Client: I'd like to understand what improves a two-helix interface against one target, the MIP18 family-like domain-containing protein from Bacteria. These are the sequences.

Target: MLTKEDIMNAIHPIEDPELHVSIVELGLVYGIEVNDSGVVDINMTLTSPACPLGPQIKSAVEMTVGKLSGIQKVNINWVWSPPWDPRERCSDDAKVLLGIY

Starting binder, an 89-residue minibinder: SPNLEGMTDEELEELEEELIRQIHEVFRDLLAARREARRYQAEIRAGRDPEYYERRLAEALRELRRLFRIWHELNKALIEVYREQEARQ

Folding the sequences together gives this model.
């Protein structure tokens, strides 16, 4: 049985291609739902709505999660509310990497 | 502070394009400031003129934080433009 934590751990190495910081450490993952049928819904955002690399991040997440045993479908839902705020969303490690500590 | 509801569709589109341009410009400056901060940190780790490079690092980090604030405000403004455009559909 896959959990939200299993999904989060699997995608943790995926980095924003411009910042080179984990999308999890940046706080870009707003929510994960996993049902009994192996359907995963991931609510996530980008550091900017003008970021052209959303499709690249989406593909990386889909491929990574889709390889996990028991996954039937992966849905990526882009969310813009609340707007991503690095001071609120970034882990302490991400803040250091970005220079905003 | 622009009144989005009072803008024509064309004015709103022009604002969108200008915000995107400014976001990309600020982001380039942000990445440059981050590169400089990393360079100064490397010089400090190497023991080279640490008093000088600590000053330069502090300056680069202040600029980086300033640019993040500007970038964040521009991103919020662009999201509001998208919300207004969507409401008109």
């Amino acid at each position: 049985m896959l959990t939200k934590e299993d999904i989060m751990n699997a995608i943790h190495p995926i980095e924003d291609p411009e910042l080179h910081v984990s999308i999890v450490e940046l706080g870009l993952v707003y929510g994960i739902e996993v049902n009994d049928s192996g359907v995963v819904d991931i609510n996530m955002t980008l550091t900017s709505p003008a970021c052209p690399l959303g499709p690249q991040i989406k593909s990386a997440v889909e491929m990574t999660v889709g390889k996990l045993s028991g996954i039937q479908k992966v849905n990526i839902n882009w969310v813009w509310s609340p707007p991503w705020d690095p001071r609120e969303r970034c882990s302490d490690d991400a803040k250091v990497l970005l220079g905003i500590y | 502070s622009p009144n989005l509801e009072g803008m024509t569709d064309e004015e709103l589109e022009e604002l969108e394009e200008e915000l995107i341009r400014q976001i990309h410009e600020v982001f380039r400056d942000l990445l440059a400031a981050r590169r400089e901060a990393r360079r100064y940190q490397a010089e400090i780790r190497a023991g080279r003129d640490p008093e000088y490079y600590e000053r330069r690092l502090a300056e680069a980090l202040r600029e980086l934080r300033r640019l993040f604030r500007i970038w964040h405000e521009l991103n919020k403004a662009l999201i509001e433009v998208y919300r207004e455009q969507e409401a008109r559909q």

Client: What does the site look like?

Consultant: Bear in mind that every structure and every effect here is computed; nothing comes from a binding experiment. The target offers a largely greasy surface: L97 and L98, the loop residues G99, I100 and Y101, and a rim of P49, A50, W80, P83 and W84. Charge is sparse, with E18 and D85 acidic and R87 basic. The binder lays two helices across it. Helix 1 brings I20, I23, H24, F27 and R34; helix 2 brings L61, L64, R65, F68, W71, H72, N75, L78 and I79, among others.

Client: The first round combines R38M on helix 1 with I79N on helix 2. R38 makes only marginal contact with target L97, while I79 sits against P49 and P83. What happens?

Consultant: The pair is predicted to bind worse, so the starting design remains the working design. M38 has no lasting target contact. N79 still reaches both prolines, but N75 loses its hydrogen bond to the T47 backbone and K76 its contact with P83. A polar side chain probably suits the prolines less well than isoleucine, though the round can't separate the two substitutions.

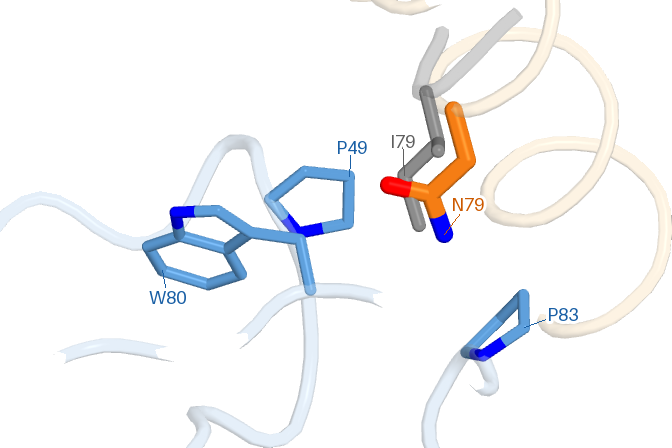
I79N on the binder (old side chain gray, new one orange), with target residues P49, W80 and P83 in blue. The close-ups each come from a single predicted structure, whose polar contacts are dashed; only those that persist from model to model count as bonds in the text.

Client: Next come F27K on helix 1 and L61F on helix 2. F27 rests on target E18 and L19; L61 touches G99 and Y101.

Consultant: Together they are computed to be favorable, and the double variant becomes the working design. K27 forms a salt bridge with E18, and F61 lies against L98 and G99. R65 also gains a hydrogen bond to the G99 backbone, while I20, I23 and H24 lose their contacts with A50. Opposite charges at E18 and a larger greasy surface near L98 may both help, but the credit can't be divided here.

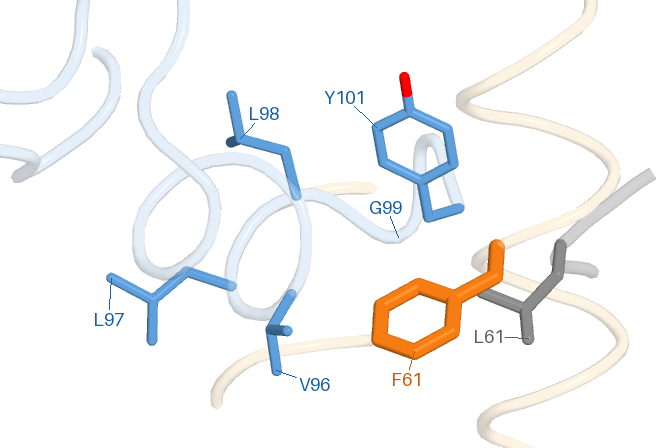
L61F on the binder, with target residues V96, L97, L98, G99 and Y101.

Client: The following round pairs R34W with N75V. R34 hydrogen-bonds to the backbone of L19 and L97 and touches L98. N75 bonds to S48 and the T47 backbone, and touches S48 and P49.

Consultant: The predicted effect is strongly negative, and the working design stays. The model gives no dependable placement for this variant, so its new contacts can't be read. Both substitutions remove polar side chains that were hydrogen-bonding, a plausible reason for the loss, but neither can be blamed alone.

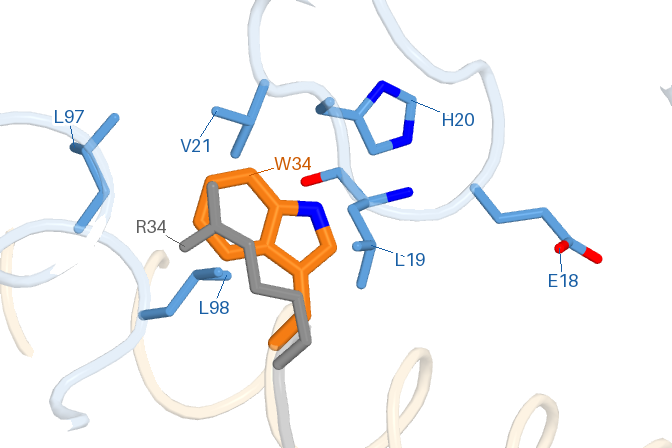
R34W on the binder, laid onto the earlier design's pose, with target residues E18, L19, H20, V21, L97 and L98.

Client: What about R34Y with H72R? R34 has the contacts just described, and H72 on helix 2 touches D85 and hydrogen-bonds to the W84 backbone.

Consultant: This pair is predicted to bind far worse, and the working design is unchanged. Again, the binding position is unreliable. An arginine near acidic D85 sounds reasonable on charge, so the contacts don't explain the result, and the two changes remain entangled.

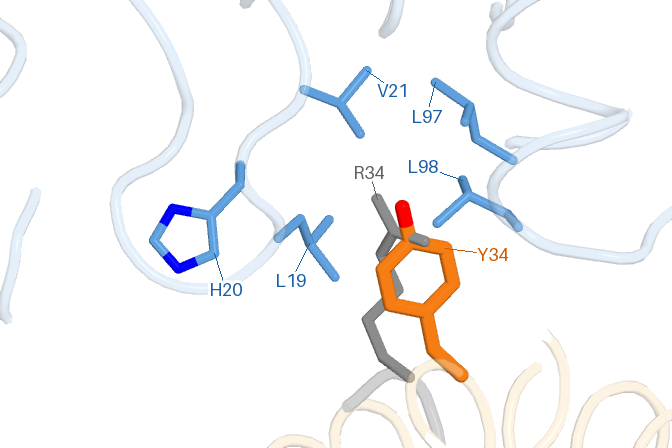
R34Y on the binder, with target residues L19, H20, V21, L97 and L98.

Client: Then F68M and I79V, both on helix 2. F68 touches P86, L98 and I100; I79 touches P49 and P83.

Consultant: The predicted effect is close to nil, so the working design is kept. M68 holds P86 and L98 but gives up I100, V79 keeps both prolines, and H72 picks up P86. All four side chains are greasy, which probably explains why so little changes.

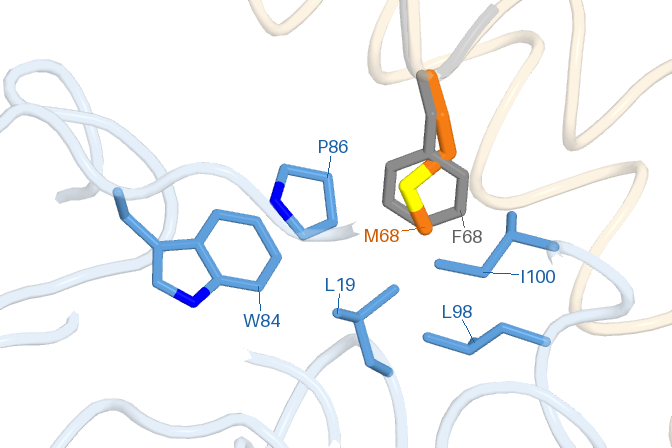
F68M on the binder, with target residues L19, W84, P86, L98 and I100.

Client: Now L78F and I79A, neighbors on helix 2. L78 sits on P49, and I79 on P49 and P83.

Consultant: This is computed to be highly unfavorable, leaving the working design in place. F78 still meets P49, but A79 only grazes P83. Elsewhere, N75 loses its T47 backbone bond and K76 loses P83, although F68 gains W84. Alanine is probably too small to cover the prolines; the part played by F78 is unresolved.

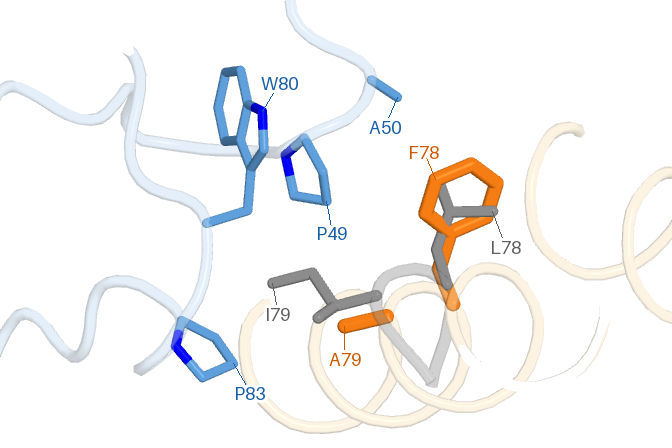
L78F and I79A on the binder, with target residues P49, A50, W80 and P83.

Client: Next is W71L alone, on helix 2. W71 lies against T47 and S48.

Consultant: It is predicted to bind better, and since it is a single substitution the effect belongs to it. W71L joins the working design. L71 itself makes only slight contact with T47 and S48, yet I23 regains A50, K27 adds a hydrogen bond to T47, and R34 now touches L19. One inference is that a smaller side chain lets its neighbors settle closer.

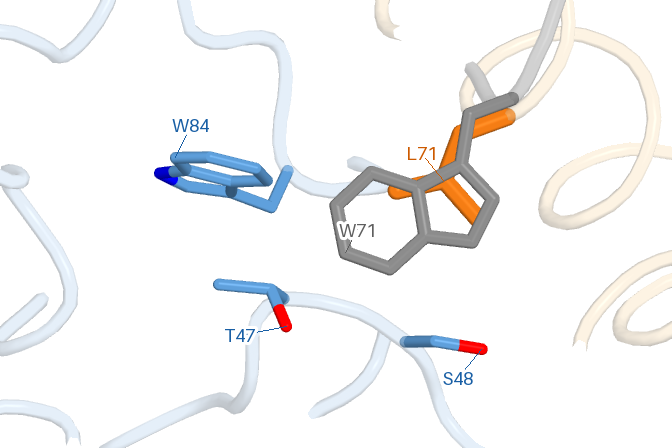
W71L on the binder, with target residues T47, S48 and W84.

Client: The next round has L30F on helix 1 and H72K on helix 2. L30 has a faint contact with L19; H72 touches P83 and D85 and bonds to the W84 backbone.

Consultant: The predicted effect is strongly negative, and the working design holds. No trustworthy arrangement emerges from the model, so the cause stays open. Lysine could in principle suit D85, so charge alone doesn't account for the drop.

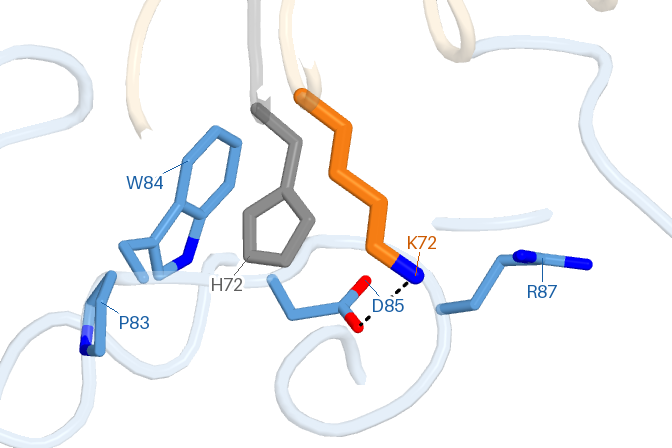
H72K on the binder, with target residues P83, W84, D85 and R87.

Client: F68M returns, this time with L71Y. In the current working design F68 touches L19, W84, P86, L98 and I100, and L71 has only its slight contact with T47 and S48.

Consultant: The pair comes out about level with the working design, which is retained. M68 keeps just L98 and I100. Y71 gains a hydrogen bond to T47 and sits on T47 and S48, but K27 loses its own bond to T47 and I23 loses A50. Gains and losses may simply offset each other.

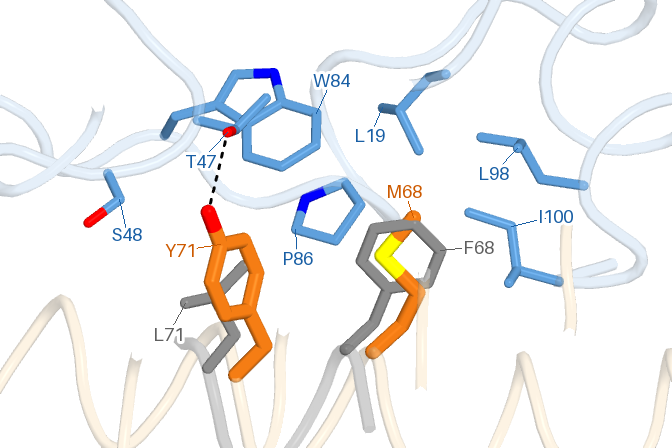
F68M and L71Y on the binder, with target residues L19, T47, S48, W84, P86, L98 and I100.

Client: Then K27Y on helix 1 and I79R on helix 2. K27 holds its salt bridge with E18 and its bond to T47; I79 touches P49, W80 and P83.

Consultant: Together they are predicted to bind far worse, so the working design carries on. Y27 bonds to T47 and the S48 backbone and touches C51. R79 bonds to S81 and the W80 backbone. Contacts are plentiful, then, but the salt bridge with E18 is gone, and so is I79's contact with P49. Either loss could matter.

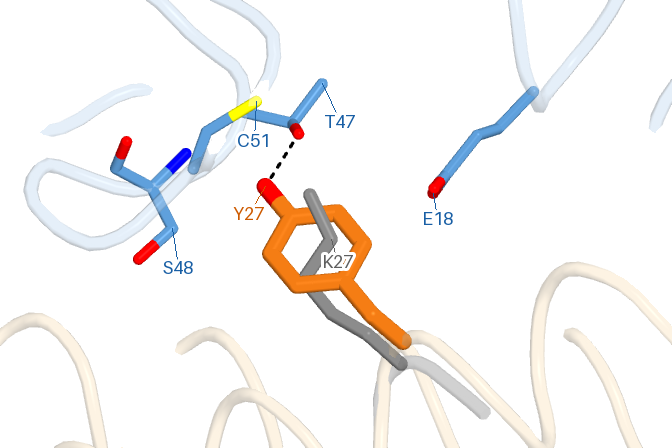
K27Y on the binder, with target residues E18, T47, S48 and C51.

Client: What of L64E and R69H on helix 2? L64 sits on L98, and R69 lies near R87, a like charge.

Consultant: This pair is computed to be highly unfavorable, and the working design stands. E64 has little contact left with L98, H69 has no stable one, and K27 loses its bond to T47. A charged side chain facing a leucine is the likelier problem, since R69H relieves a like-charge pairing, but that is inference.

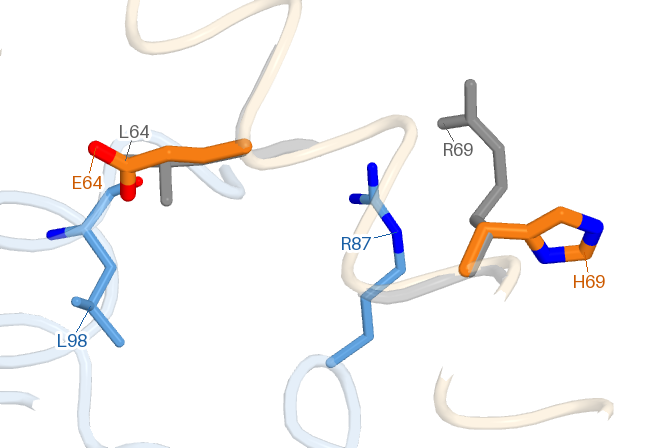
L64E and R69H on the binder, with target residues R87 and L98.

Client: Next, F61A alone. F61 covers L97, L98 and G99.

Consultant: It is predicted to bind worse, and the working design keeps F61. A61 has only a trace of contact with G99. L31, R34 and R38 also lose contacts with E18, L19 and H20 respectively, despite small gains by L64 and R65. The lost greasy surface is the probable reason.

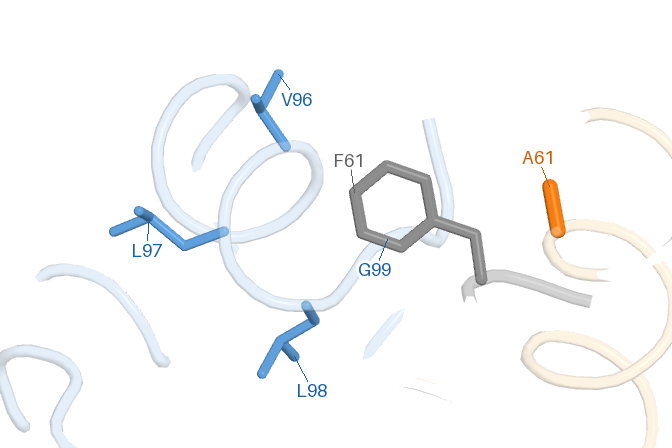
F61A on the binder, with target residues V96, L97, L98 and G99.

Client: K27D and L64Y come next. K27 pairs with E18 and bonds to T47; L64 sits on L98.

Consultant: The predicted effect is strongly negative, and the working design remains. D27 has no lasting contact, while Y64 still meets L98. I20 and H24 regain A50, but H72 loses P83. Placing an acid near E18 swaps attraction for repulsion, a likely contributor, though L64Y can't be cleared.

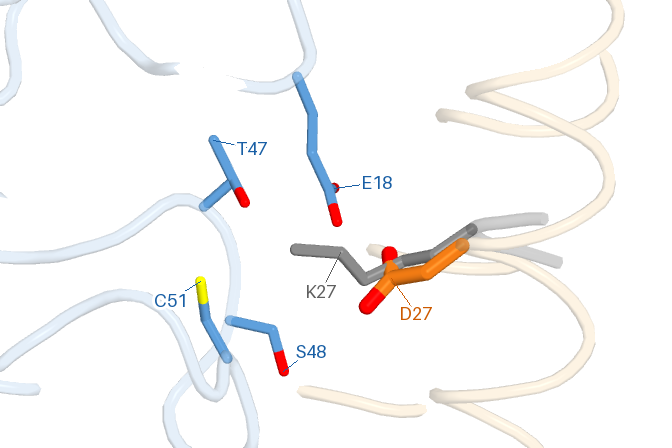
K27D on the binder, with target residues E18, T47, S48 and C51.

Client: How about R65I with N75Y, both on helix 2? R65 bonds to the G99 backbone and touches I100; N75 bonds to S48 and the T47 backbone.

Consultant: The two are predicted to bind far worse, so the working design is untouched. The model can't place the complex reliably. Both hydrogen-bonding side chains are replaced at once, so this round can't say which matters more.

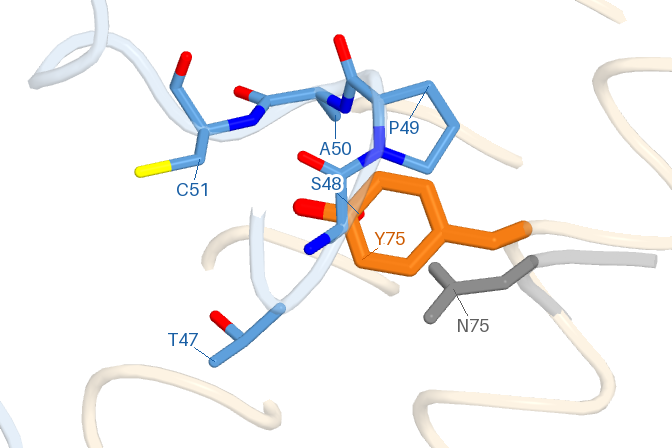
N75Y on the binder, laid onto the earlier design's pose, with target residues T47, S48, P49, A50 and C51.

Client: Now R34L alone. R34 bonds to the backbone of L19, H20 and L97, and touches L19 and L98.

Consultant: It is computed to be roughly neutral, and the working design keeps R34. L34 stays on L19 and L98 without those hydrogen bonds. R38 gains a bond to the L19 backbone, while F61 loses L97 and L98. Leucine's fit with greasy neighbors may make up for the lost polar contacts.

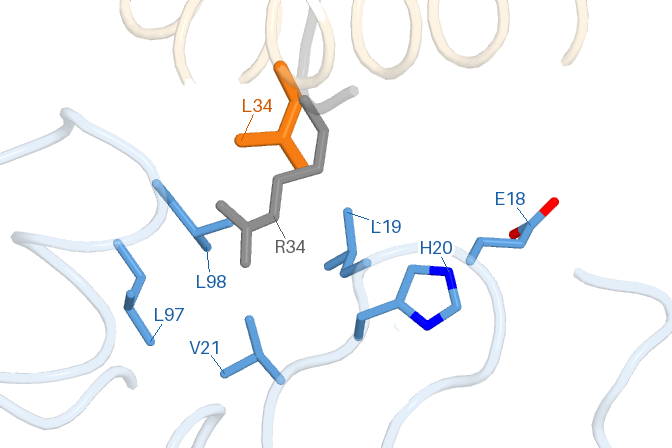
R34L on the binder, with target residues E18, L19, H20, V21, L97 and L98.

Client: And R65I by itself, with R65 still bonded to the G99 backbone and touching I100?

Consultant: It is predicted to bind far worse, and the working design stays as it is. No reliable placement results. Isoleucine could still meet I100 but can't replace the side-chain hydrogen bond, the likeliest reason.

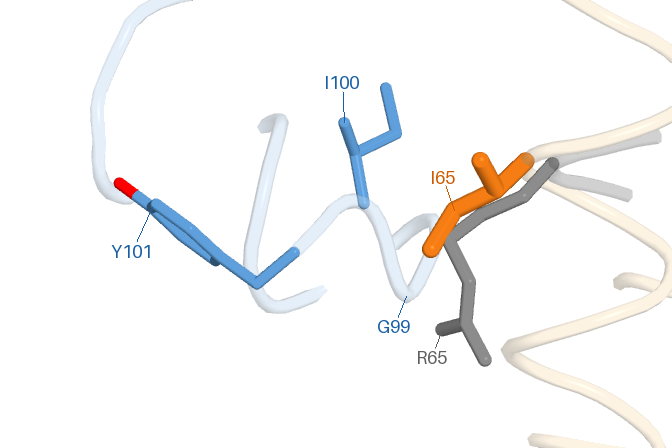
R65I on the binder, with target residues G99, I100 and Y101.

Client: Which design comes out on top?

Consultant: The starting design with F27K, L61F and W71L. It is predicted to bind far better than the start, with a confidently modelled interface.

Final binder: SPNLEGMTDEELEELEEELIRQIHEVKRDLLAARREARRYQAEIRAGRDPEYYERRLAEAFRELRRLFRILHELNKALIEVYREQEARQ

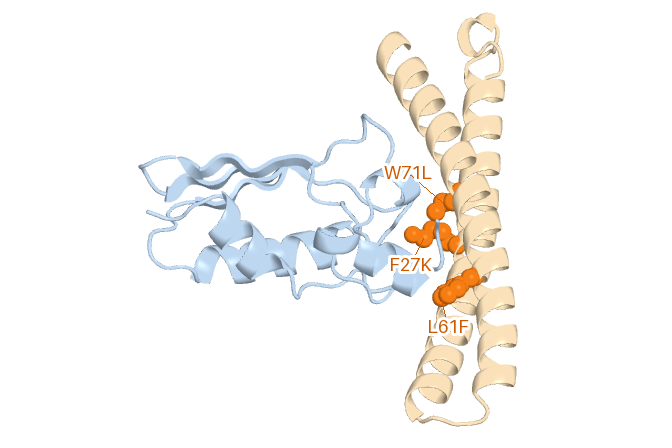
The whole final complex, with the target pale blue, the binder pale orange, and the side chains that differ from the start shown as orange spheres.

Client: So what does this target want from a binder?

Consultant: The predictions favor a greasy core on helix 2 with a few well-placed polar anchors. Position 61 wants a large greasy side chain over L97, L98 and G99; alanine is too little. Position 65 wants its arginine, the clearest polar anchor. Position 71 does better with leucine than tryptophan. Position 68 tolerates phenylalanine or methionine, and 79 accepts isoleucine or valine against the prolines, while asparagine, alanine and arginine there all appear in losing pairs.

Other lessons are less certain. Lysine at 27 suits E18, and both tyrosine and aspartate fare badly there, but always alongside another change. Position 34 accepts arginine or leucine, whereas tryptophan and tyrosine fail in pairs. N75, H72 and L64 look worth keeping, though none has been tested alone. Avoid acids facing E18, charge against L98, and trading away a hydrogen-bonding side chain just to add grease.